Mutating a nanobody against a Pseudomonas spore coat protein U domain

The target is a spore coat protein U domain-containing protein from Pseudomonas.

Target sequence: MKTFFALSLTSLILATGEASAACTNITNTYSGTVPANSYVIAQGPFTVTGANGCRQANISSTIAPIGAGAPPKLFIDRLTGSAWTEVSGGTGRTASALGQLGTYRVRHVNNLNVSRQYSGTTRYGK

Starting nanobody, numbered sequentially along the chain: QLQLVETGGGLVKPGGSLRLSCVVSGFLLNKYIMAWVRQAPGKELEWVSTIDRSGTNTYYEDSVRGRFTISTDNAKNTLYLQMSSLKPEDTAVYYCARERYDSSRRLYLLDPWGQGTQVTVSS

Co-folded model of the target and the binder:
Amino acid sequence: MKTFFALSLTSLILATGEASAACTNITNTYSGTVPANSYVIAQGPFTVTGANGCRQANISSTIAPIGAGAPPKLFIDRLTGSAWTEVSGGTGRTASALGQLGTYRVRHVNNLNVSRQYSGTTRYGK
Amino acid sequence: QLQLVETGGGLVKPGGSLRLSCVVSGFLLNKYIMAWVRQAPGKELEWVSTIDRSGTNTYYEDSVRGRFTISTDNAKNTLYLQMSSLKPEDTAVYYCARERYDSSRRLYLLDPWGQGTQVTVSS
């Protein structure tokens, strides 16, 4: 009795449709004010995990002034242990991060003695 | 000097509610971004929720969004976490923490923390 019972093996492979989570691209636009000599969290924190099909964090952010002058400084941070570690930013009107899964945020910093208004856009997969 | 004291933990059944309190002394909580974090046995620290200095912008980790609410009472210098629809996976020690800038390391730390309050969700 050496009859082949290989029937179940082929059909099992077809049932594993991992069409589930592509890392969903989220785009948020916003505006706000950073008080004098202070900072705000403009986006997040938000967590990028593998549960949603994301293989890595892919974050981009832009900032523009409302009114005259330069906008606040723009940073992207990642939570590492008990600390927010800057992973991008500090120059210009754009920042981006491509890296490890984890918890991220967008931070705007105003080192001037007057409040500054801004608008911005952040894109990230999660 | 600086003190954060968490209370309000305990044993609850799934679906139950708890309100955690964090009484702060030595600094004004409305001068800092404040957070709740948690740690389950053998797990890394997990961020749960954040509230900004104004008390109006609140943020939540996806698994707790819609079930947990962070808030402050500035007159009592107290931070709260209202937890509802609790699940076994919410079992952890919960800490409140202040975010501060560390100029020597040029980064933002969660410092100080309280000693934590145990939340156990078990049938």
């Amino acid at each position: 009795m050496k009859t082949f019972f290989a029937l179940s093996l082929t059909s099992l492979i077809l049932a594993t449709g991992e069409a589930s989570a592509a890392c969903t691209n989220i785009t948020n636009t916003y505006s706000g004010t950073v008080p004098a000599n202070s900072y705000v969290i403009a986006q997040g924190p938000f967590t990028v995990t593998g549960a949603n099909g994301c293989r890595q964090a892919n974050i981009s952010s832009t900032i523009a002034p409302i009114g005259a002058g330069a906008p606040p400084k723009l940073f992207i941070d990642r939570l590492t242990g008990s600390a927010w570690t800057e992973v991008s930013g500090g120059t210009g009107r754009t920042a981006s991060a491509l890296g490890q899964l984890g918890t991220y945020r967008v931070r705007h910093v105003n080192n001037l003695n007057v409040s500054r208004q801004y608008s911005g856009t952040t894109r990230y997969g999660k | 000097q600086l003190q954060l004291v968490e209370t309000g933990g305990g044993l609850v059944k799934p679906g139950g509610s708890l309100r955690l309190s964090c009484v702060v002394s030595g600094f004004l909580l409305n001068k800092y971004i404040m957070a709740w974090v948690r740690q389950a046995p053998g797990k890394e620290l997990e961020w749960v929720s954040t509230i900004d200095r104004s008390g109006t912008n609140t943020y939540y980790e996806d698994s707790v969004r819609g079930r947990f609410t962070i808030s402050t009472d500035n007159a009592k210098n107290t931070l709260y976490l209202q937890m509802s629809s609790l699940k076994p996976e919410d079992t952890a020690v919960y800490y409140c923490a202040r975010e501060r800038y560390d100029s020597s390391r040029r980064l933002y730390l969660l410092d100080p923390w309280g000693q934590g309050t145990q939340v156990t969700v078990s049938s």

All structures and binding effects here are computed, not measured.

Candidate 1 changes L to V at position 107 and Y to S at position 108, in CDR3. Binder L107 rests on target A83, while Y108 lies against target Y39, W84 and R107 and hydrogen bonds to that arginine. Carrying both mutations, the binder is predicted to bind far worse than its parent, the starting design. S108 keeps a backbone hydrogen bond and packing with target W84 but loses the other partners, and V107 only grazes the surface. Losing the aromatic ring probably matters, though the pair does not isolate it.

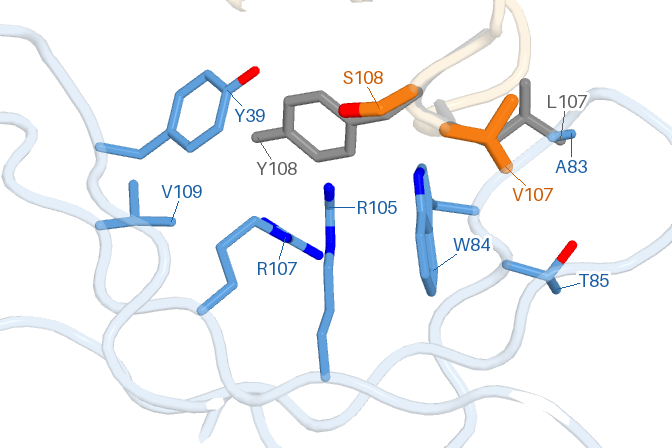
Y to S at position 108 and L to V at position 107, old side chains gray and new orange, with target Y39, A83, W84 and R107 in blue. Here and below, any dashes link polar atoms that lie close in one sampled model; some don't hold up in repeat predictions, and the text doesn't count them.

Candidate 2 changes R to W at position 53, in CDR2, and L to Q at position 110, in CDR3. R53 hydrogen bonds to the backbone of target Y39, and L110 meets target S82 through packing and a backbone bond. Here is the call: predicted binding is sharply down. Q110 retains both contacts, but W53 trades the hydrogen bond for contact with target S38. The pose shifts and binder E99 loses its bond to target W84, which may contribute.

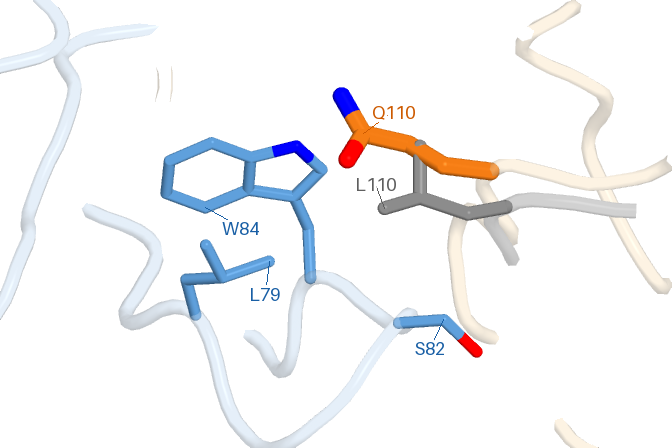
L to Q at position 110, with target L79, S82 and W84.

Candidate 3 changes Y to E at position 108 and L to H at position 109. Y108 covers target Y39, W84 and R107, and L109 touches target A83. Owing to these mutations, the modelled complex weakens greatly. No reliable pose emerges, so contacts cannot explain the result, but a carboxylate is plausibly a poor substitute for a ring among aromatic neighbours.

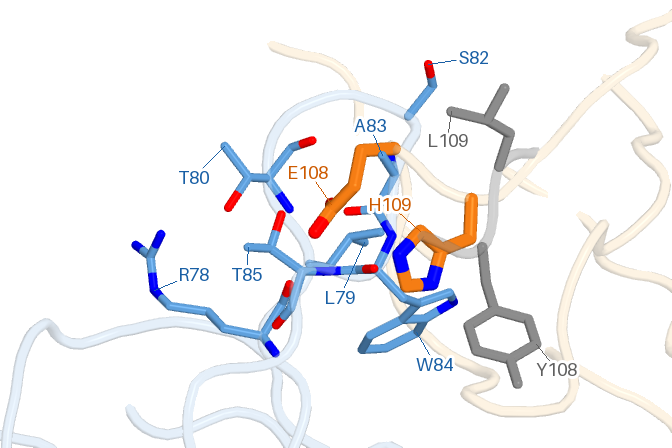
Y to E at position 108 and L to H at position 109, overlaid on the parent's pose near target S82, A83 and W84.

Candidate 4 changes L to F at position 107 and L to Q at position 110. These leucines contact target A83 and S82, respectively. The computed verdict is a large loss. The binder's placement is uncertain, leaving the cause open, although Q110 has now appeared in two poor pairs.

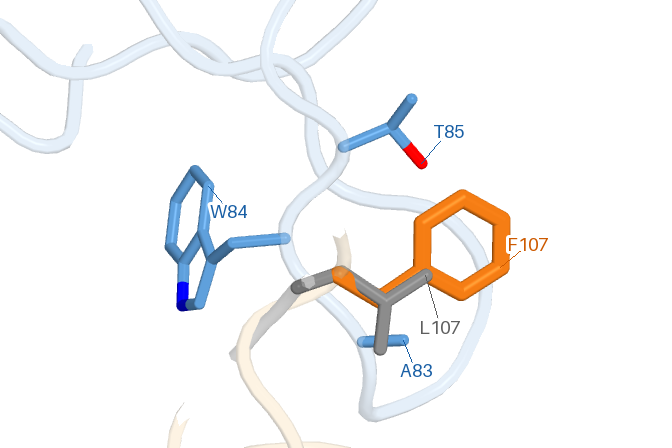
L to F at position 107, with target A83, W84 and T85.

Candidate 5 changes T to M at position 50 and Y to Q at position 59, both in CDR2. T50 grazes target P45, while Y59 lies on target G44 and P45 and bonds to the I41 backbone. With these mutations, the binder is predicted to bind better and becomes the parent. In a shifted pose, M50 reaches target I41 and W84, and Q59 hydrogen bonds to the backbone of target I41 and A42. Either the added nonpolar packing or the flexible amide's fit to exposed backbone could account for the gain.

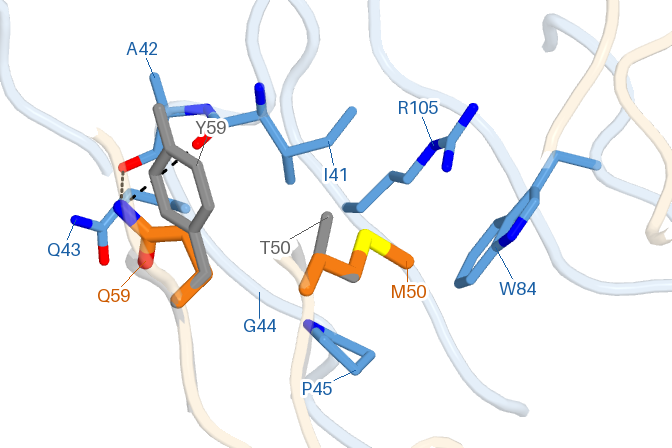
Y to Q at position 59 and T to M at position 50, with the earlier binder overlaid on the new pose near target I41, A42, P45 and W84.

Candidate 6 changes I to P at position 33, in CDR1, and Q to Y at position 59. I33 sits against target Y39 and I41, and Q59 bonds to the target backbone at I41 and A42. The call is that predicted binding is down. P33 hardly reaches target Y39, and Y59 touches target I41 without either hydrogen bond. Both losses are plausible causes.

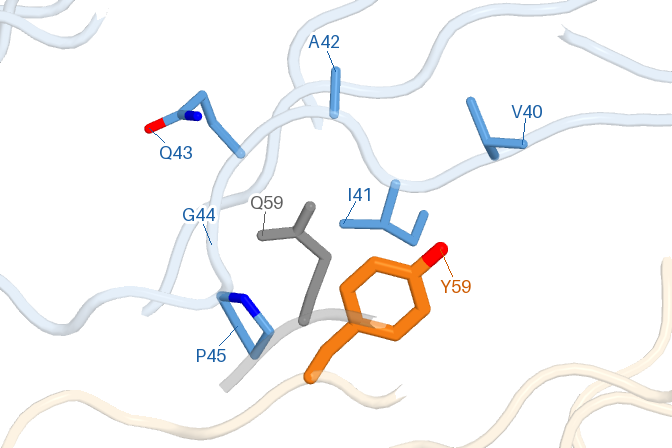
Q to Y at position 59, with target residues V40 through P45.

Candidate 7 changes R to W at position 53 and Y to F at position 108. In this parent, R53 hydrogen bonds to target S38 and the N37 backbone, and Y108 to target R107. As a result of the pair, the modelled complex weakens. W53 leans on target Y39, and F108 preserves the ring packing and backbone bond. Neither keeps the old side-chain hydrogen bonds, which may be the cost.

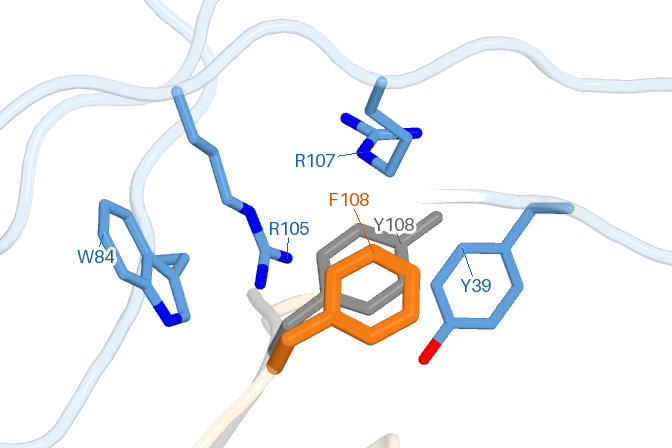
Y to F at position 108, with target Y39, W84, R105 and R107.

Candidate 8 changes I to P at position 33 and M to T at position 50. I33 contacts target Y39 and I41, and M50 contacts target I41 and W84. The predicted verdict is roughly neutral, and the parent stays. P33 still meets target Y39, while T50 only brushes target I41. Methionine's packing thus looks dispensable, which points indirectly to position 59 as the main influence in candidates 5 and 6.

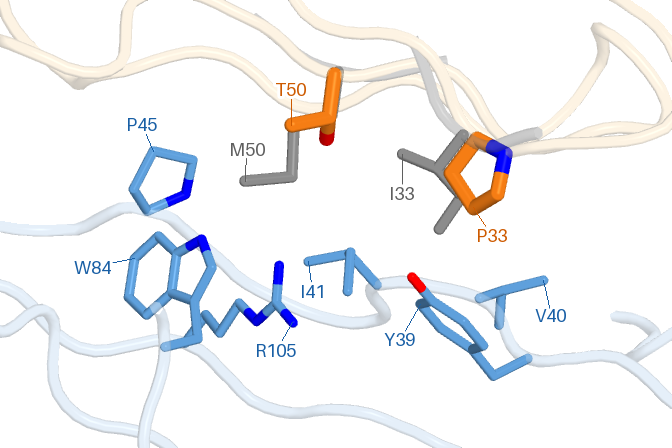
I to P at position 33 and M to T at position 50, with target Y39, I41, P45 and W84.

Candidate 9 changes E to T at position 99 and L to P at position 107, both in CDR3. E99 forms a salt bridge with target R105 and hydrogen bonds to target Y39, and L107 touches target A83. Carrying these mutations, the binder is expected to bind far worse than the parent. There is no dependable pose to interpret. Threonine lacks the charge for a salt bridge, and proline may distort the loop beside binder Y108.

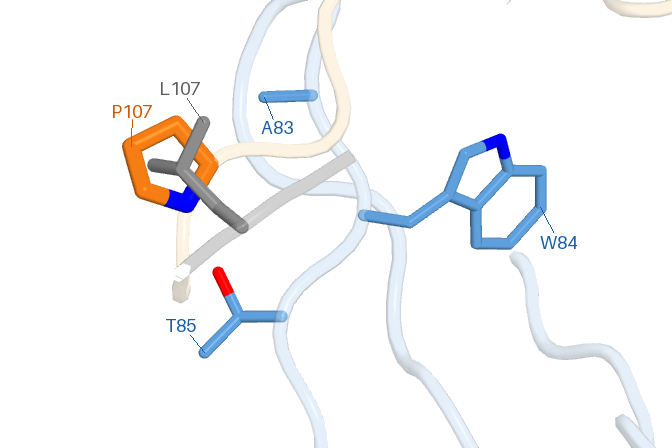
L to P at position 107, overlaid on the parent's pose near target A83, W84 and T85.

Candidate 10 changes N to F at position 57, in CDR2, and L to Q at position 110. N57 rests on target V40, and L110 now only skims target S82. Here the call is a steep fall in predicted binding. Q110 makes a backbone bond with target S82, but F57 finds only glancing contacts with target I41, A42 and G44. Nearby binder D52 and R53 lose packing, so the bulky ring may unsettle CDR2, though Q110 is again a suspect.

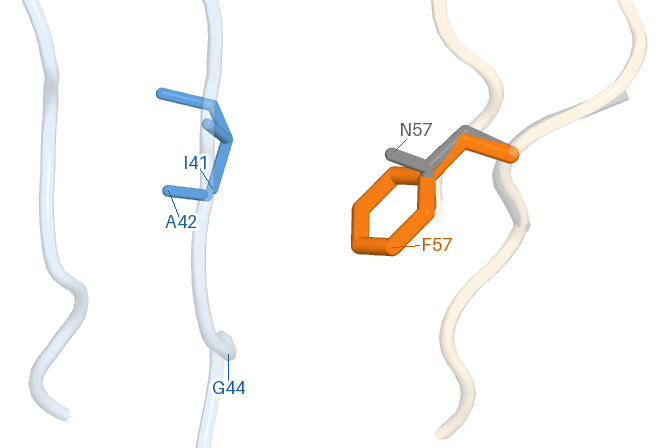
N to F at position 57, with the earlier binder overlaid on the new pose near target I41, A42 and G44.

Candidate 11 changes R to A at position 53 and Y to W at position 108. R53 bonds to target N37 and S38, and Y108 lies against target Y39, W84 and R107. Owing to the two mutations, the complex is predicted to weaken. A53 makes no lasting contact, and W108 keeps the packing but lacks the hydrogen bond to target R107. As in candidate 7, lost polar contacts are a likely reason.

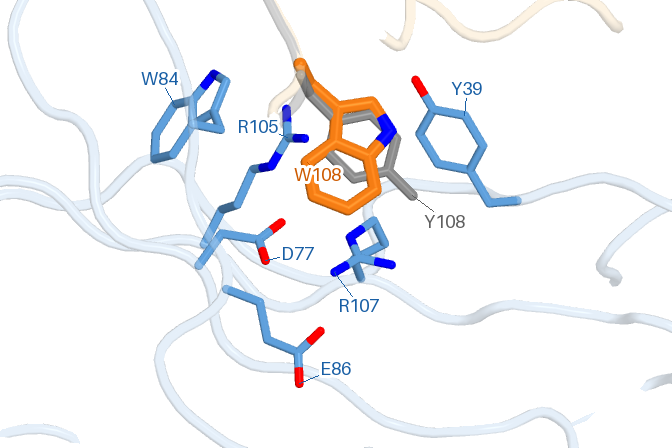
Y to W at position 108, with target Y39, W84, R105 and R107.

Candidate 12 changes L to G at position 107 and Y to F at position 108. L107 sits on target A83, and Y108 on target Y39, W84 and R107. The computed verdict is a loss. G107 scarcely touches target W84, and F108 keeps its backbone bond but loses packing on target W84 and the hydrogen bond to target R107. A more flexible loop, the missing hydroxyl or both may be responsible.

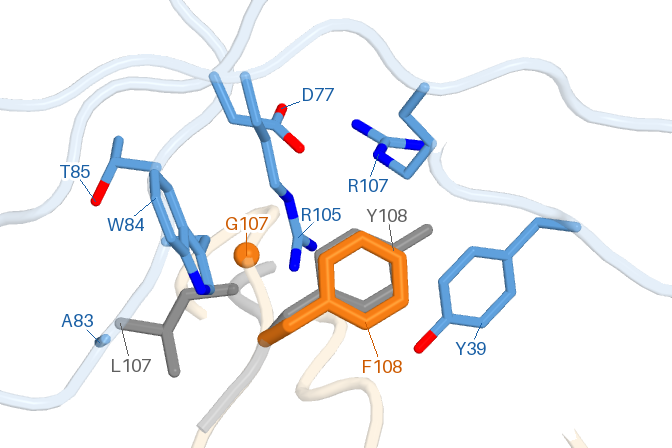
Y to F at position 108 and L to G at position 107, with target Y39, A83, W84 and R107.

Candidate 13 changes I to Y at position 33 and R to W at position 53. I33 touches target Y39 and I41, and R53 bonds to target N37 and S38. With this pair, the binder is predicted to bind better and becomes the parent. Y33 spans target Y39, V40 and I41 and hydrogen bonds to the I41 backbone, while W53 lies on target P35 and V40. Since W53 appeared earlier in two losing pairs, tyrosine's reach along this strand seems the likelier benefit, though the rings may act together.

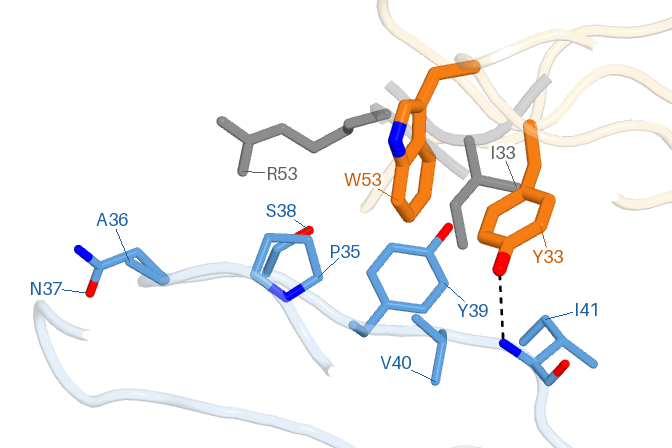
I to Y at position 33 and R to W at position 53, with target residues P35 through I41.

Candidate 14 changes M to T at position 50 and E to D at position 99. M50 now contacts target I41 and P45, while E99 bonds to target Y39 and W84 and pairs with target R105. The call is that predicted binding is up, and both mutations carry forward. T50 only brushes target P45. D99 gives up the bond to target Y39, keeps the other two interactions and packs against target W84, and binder Y108 regains its hydrogen bond to target R107. The shorter acid may seat CDR3 better, but its effect is not isolated.

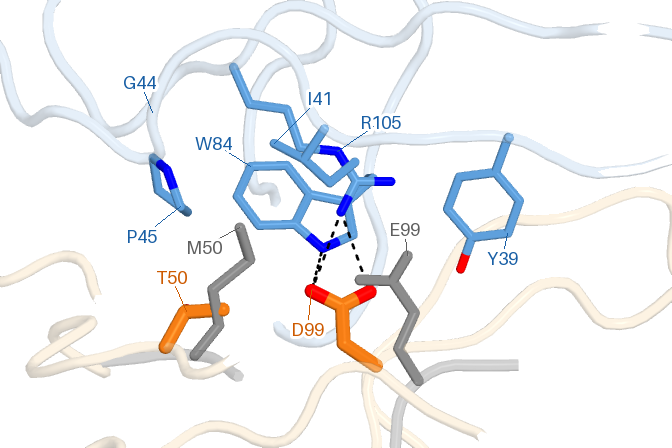
E to D at position 99 and M to T at position 50, with target Y39, P45, W84 and R105.

Candidate 15 changes Y to I at position 33 and Q to Y at position 59. Y33 covers target Y39 through I41, and Q59 now rests on target G44. Owing to these reversions, the modelled complex weakens greatly. The pose shifts, I33 loses target V40 and the bond to the I41 backbone, and Y59 makes only faint contact. The pair Y33 and Q59 appears to hold the binder along this stretch.

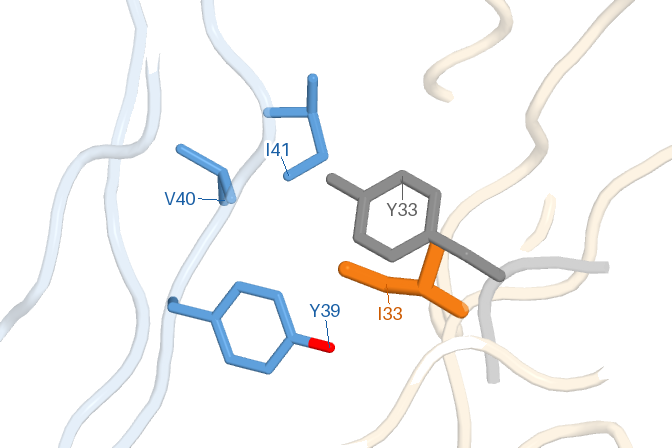
Y to I at position 33, with target Y39, V40 and I41.

The best design is candidate 14, predicted to bind far better than the start, from which it differs by Y33, W53, Q59 and D99.

Final sequence: QLQLVETGGGLVKPGGSLRLSCVVSGFLLNKYYMAWVRQAPGKELEWVSTIDWSGTNTQYEDSVRGRFTISTDNAKNTLYLQMSSLKPEDTAVYYCARDRYDSSRRLYLLDPWGQGTQVTVSS

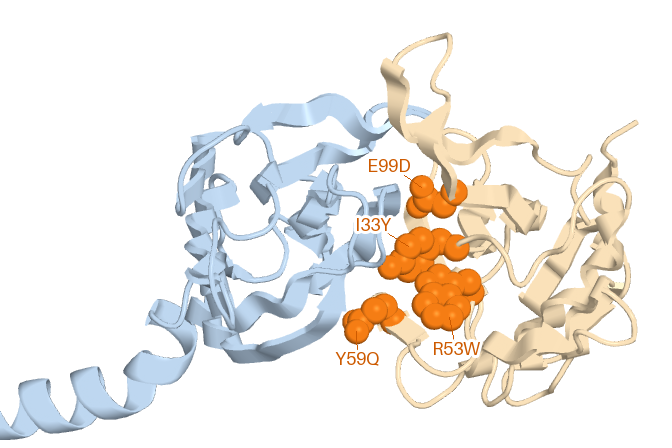
The whole final complex, target pale blue and binder pale orange, with side chains that differ from the start as orange spheres.

The predictions favor a binder anchored by two tyrosines and an acid. Y108 offers a ring for target Y39, W84 and R107 and a hydroxyl for the arginine, and Y33 combines packing and hydrogen bonding along target Y39 to I41. An acid at position 99, aspartate in the best design, pairs with target R105. Glutamine looks preferable to tyrosine at 59, position 50 accepts threonine or methionine, and the role of W53 is unresolved. In the framework, W47 covers target P45 and T103, D62 pairs with target K126, and W113 rests on target S82.

The predictions argue against replacing Y108, even with another aromatic, removing the charge at 99, placing phenylalanine at 57, or disturbing binder leucines 107, 109 and 110. Every mutation was tried in a pair, so each single-position preference remains an inference.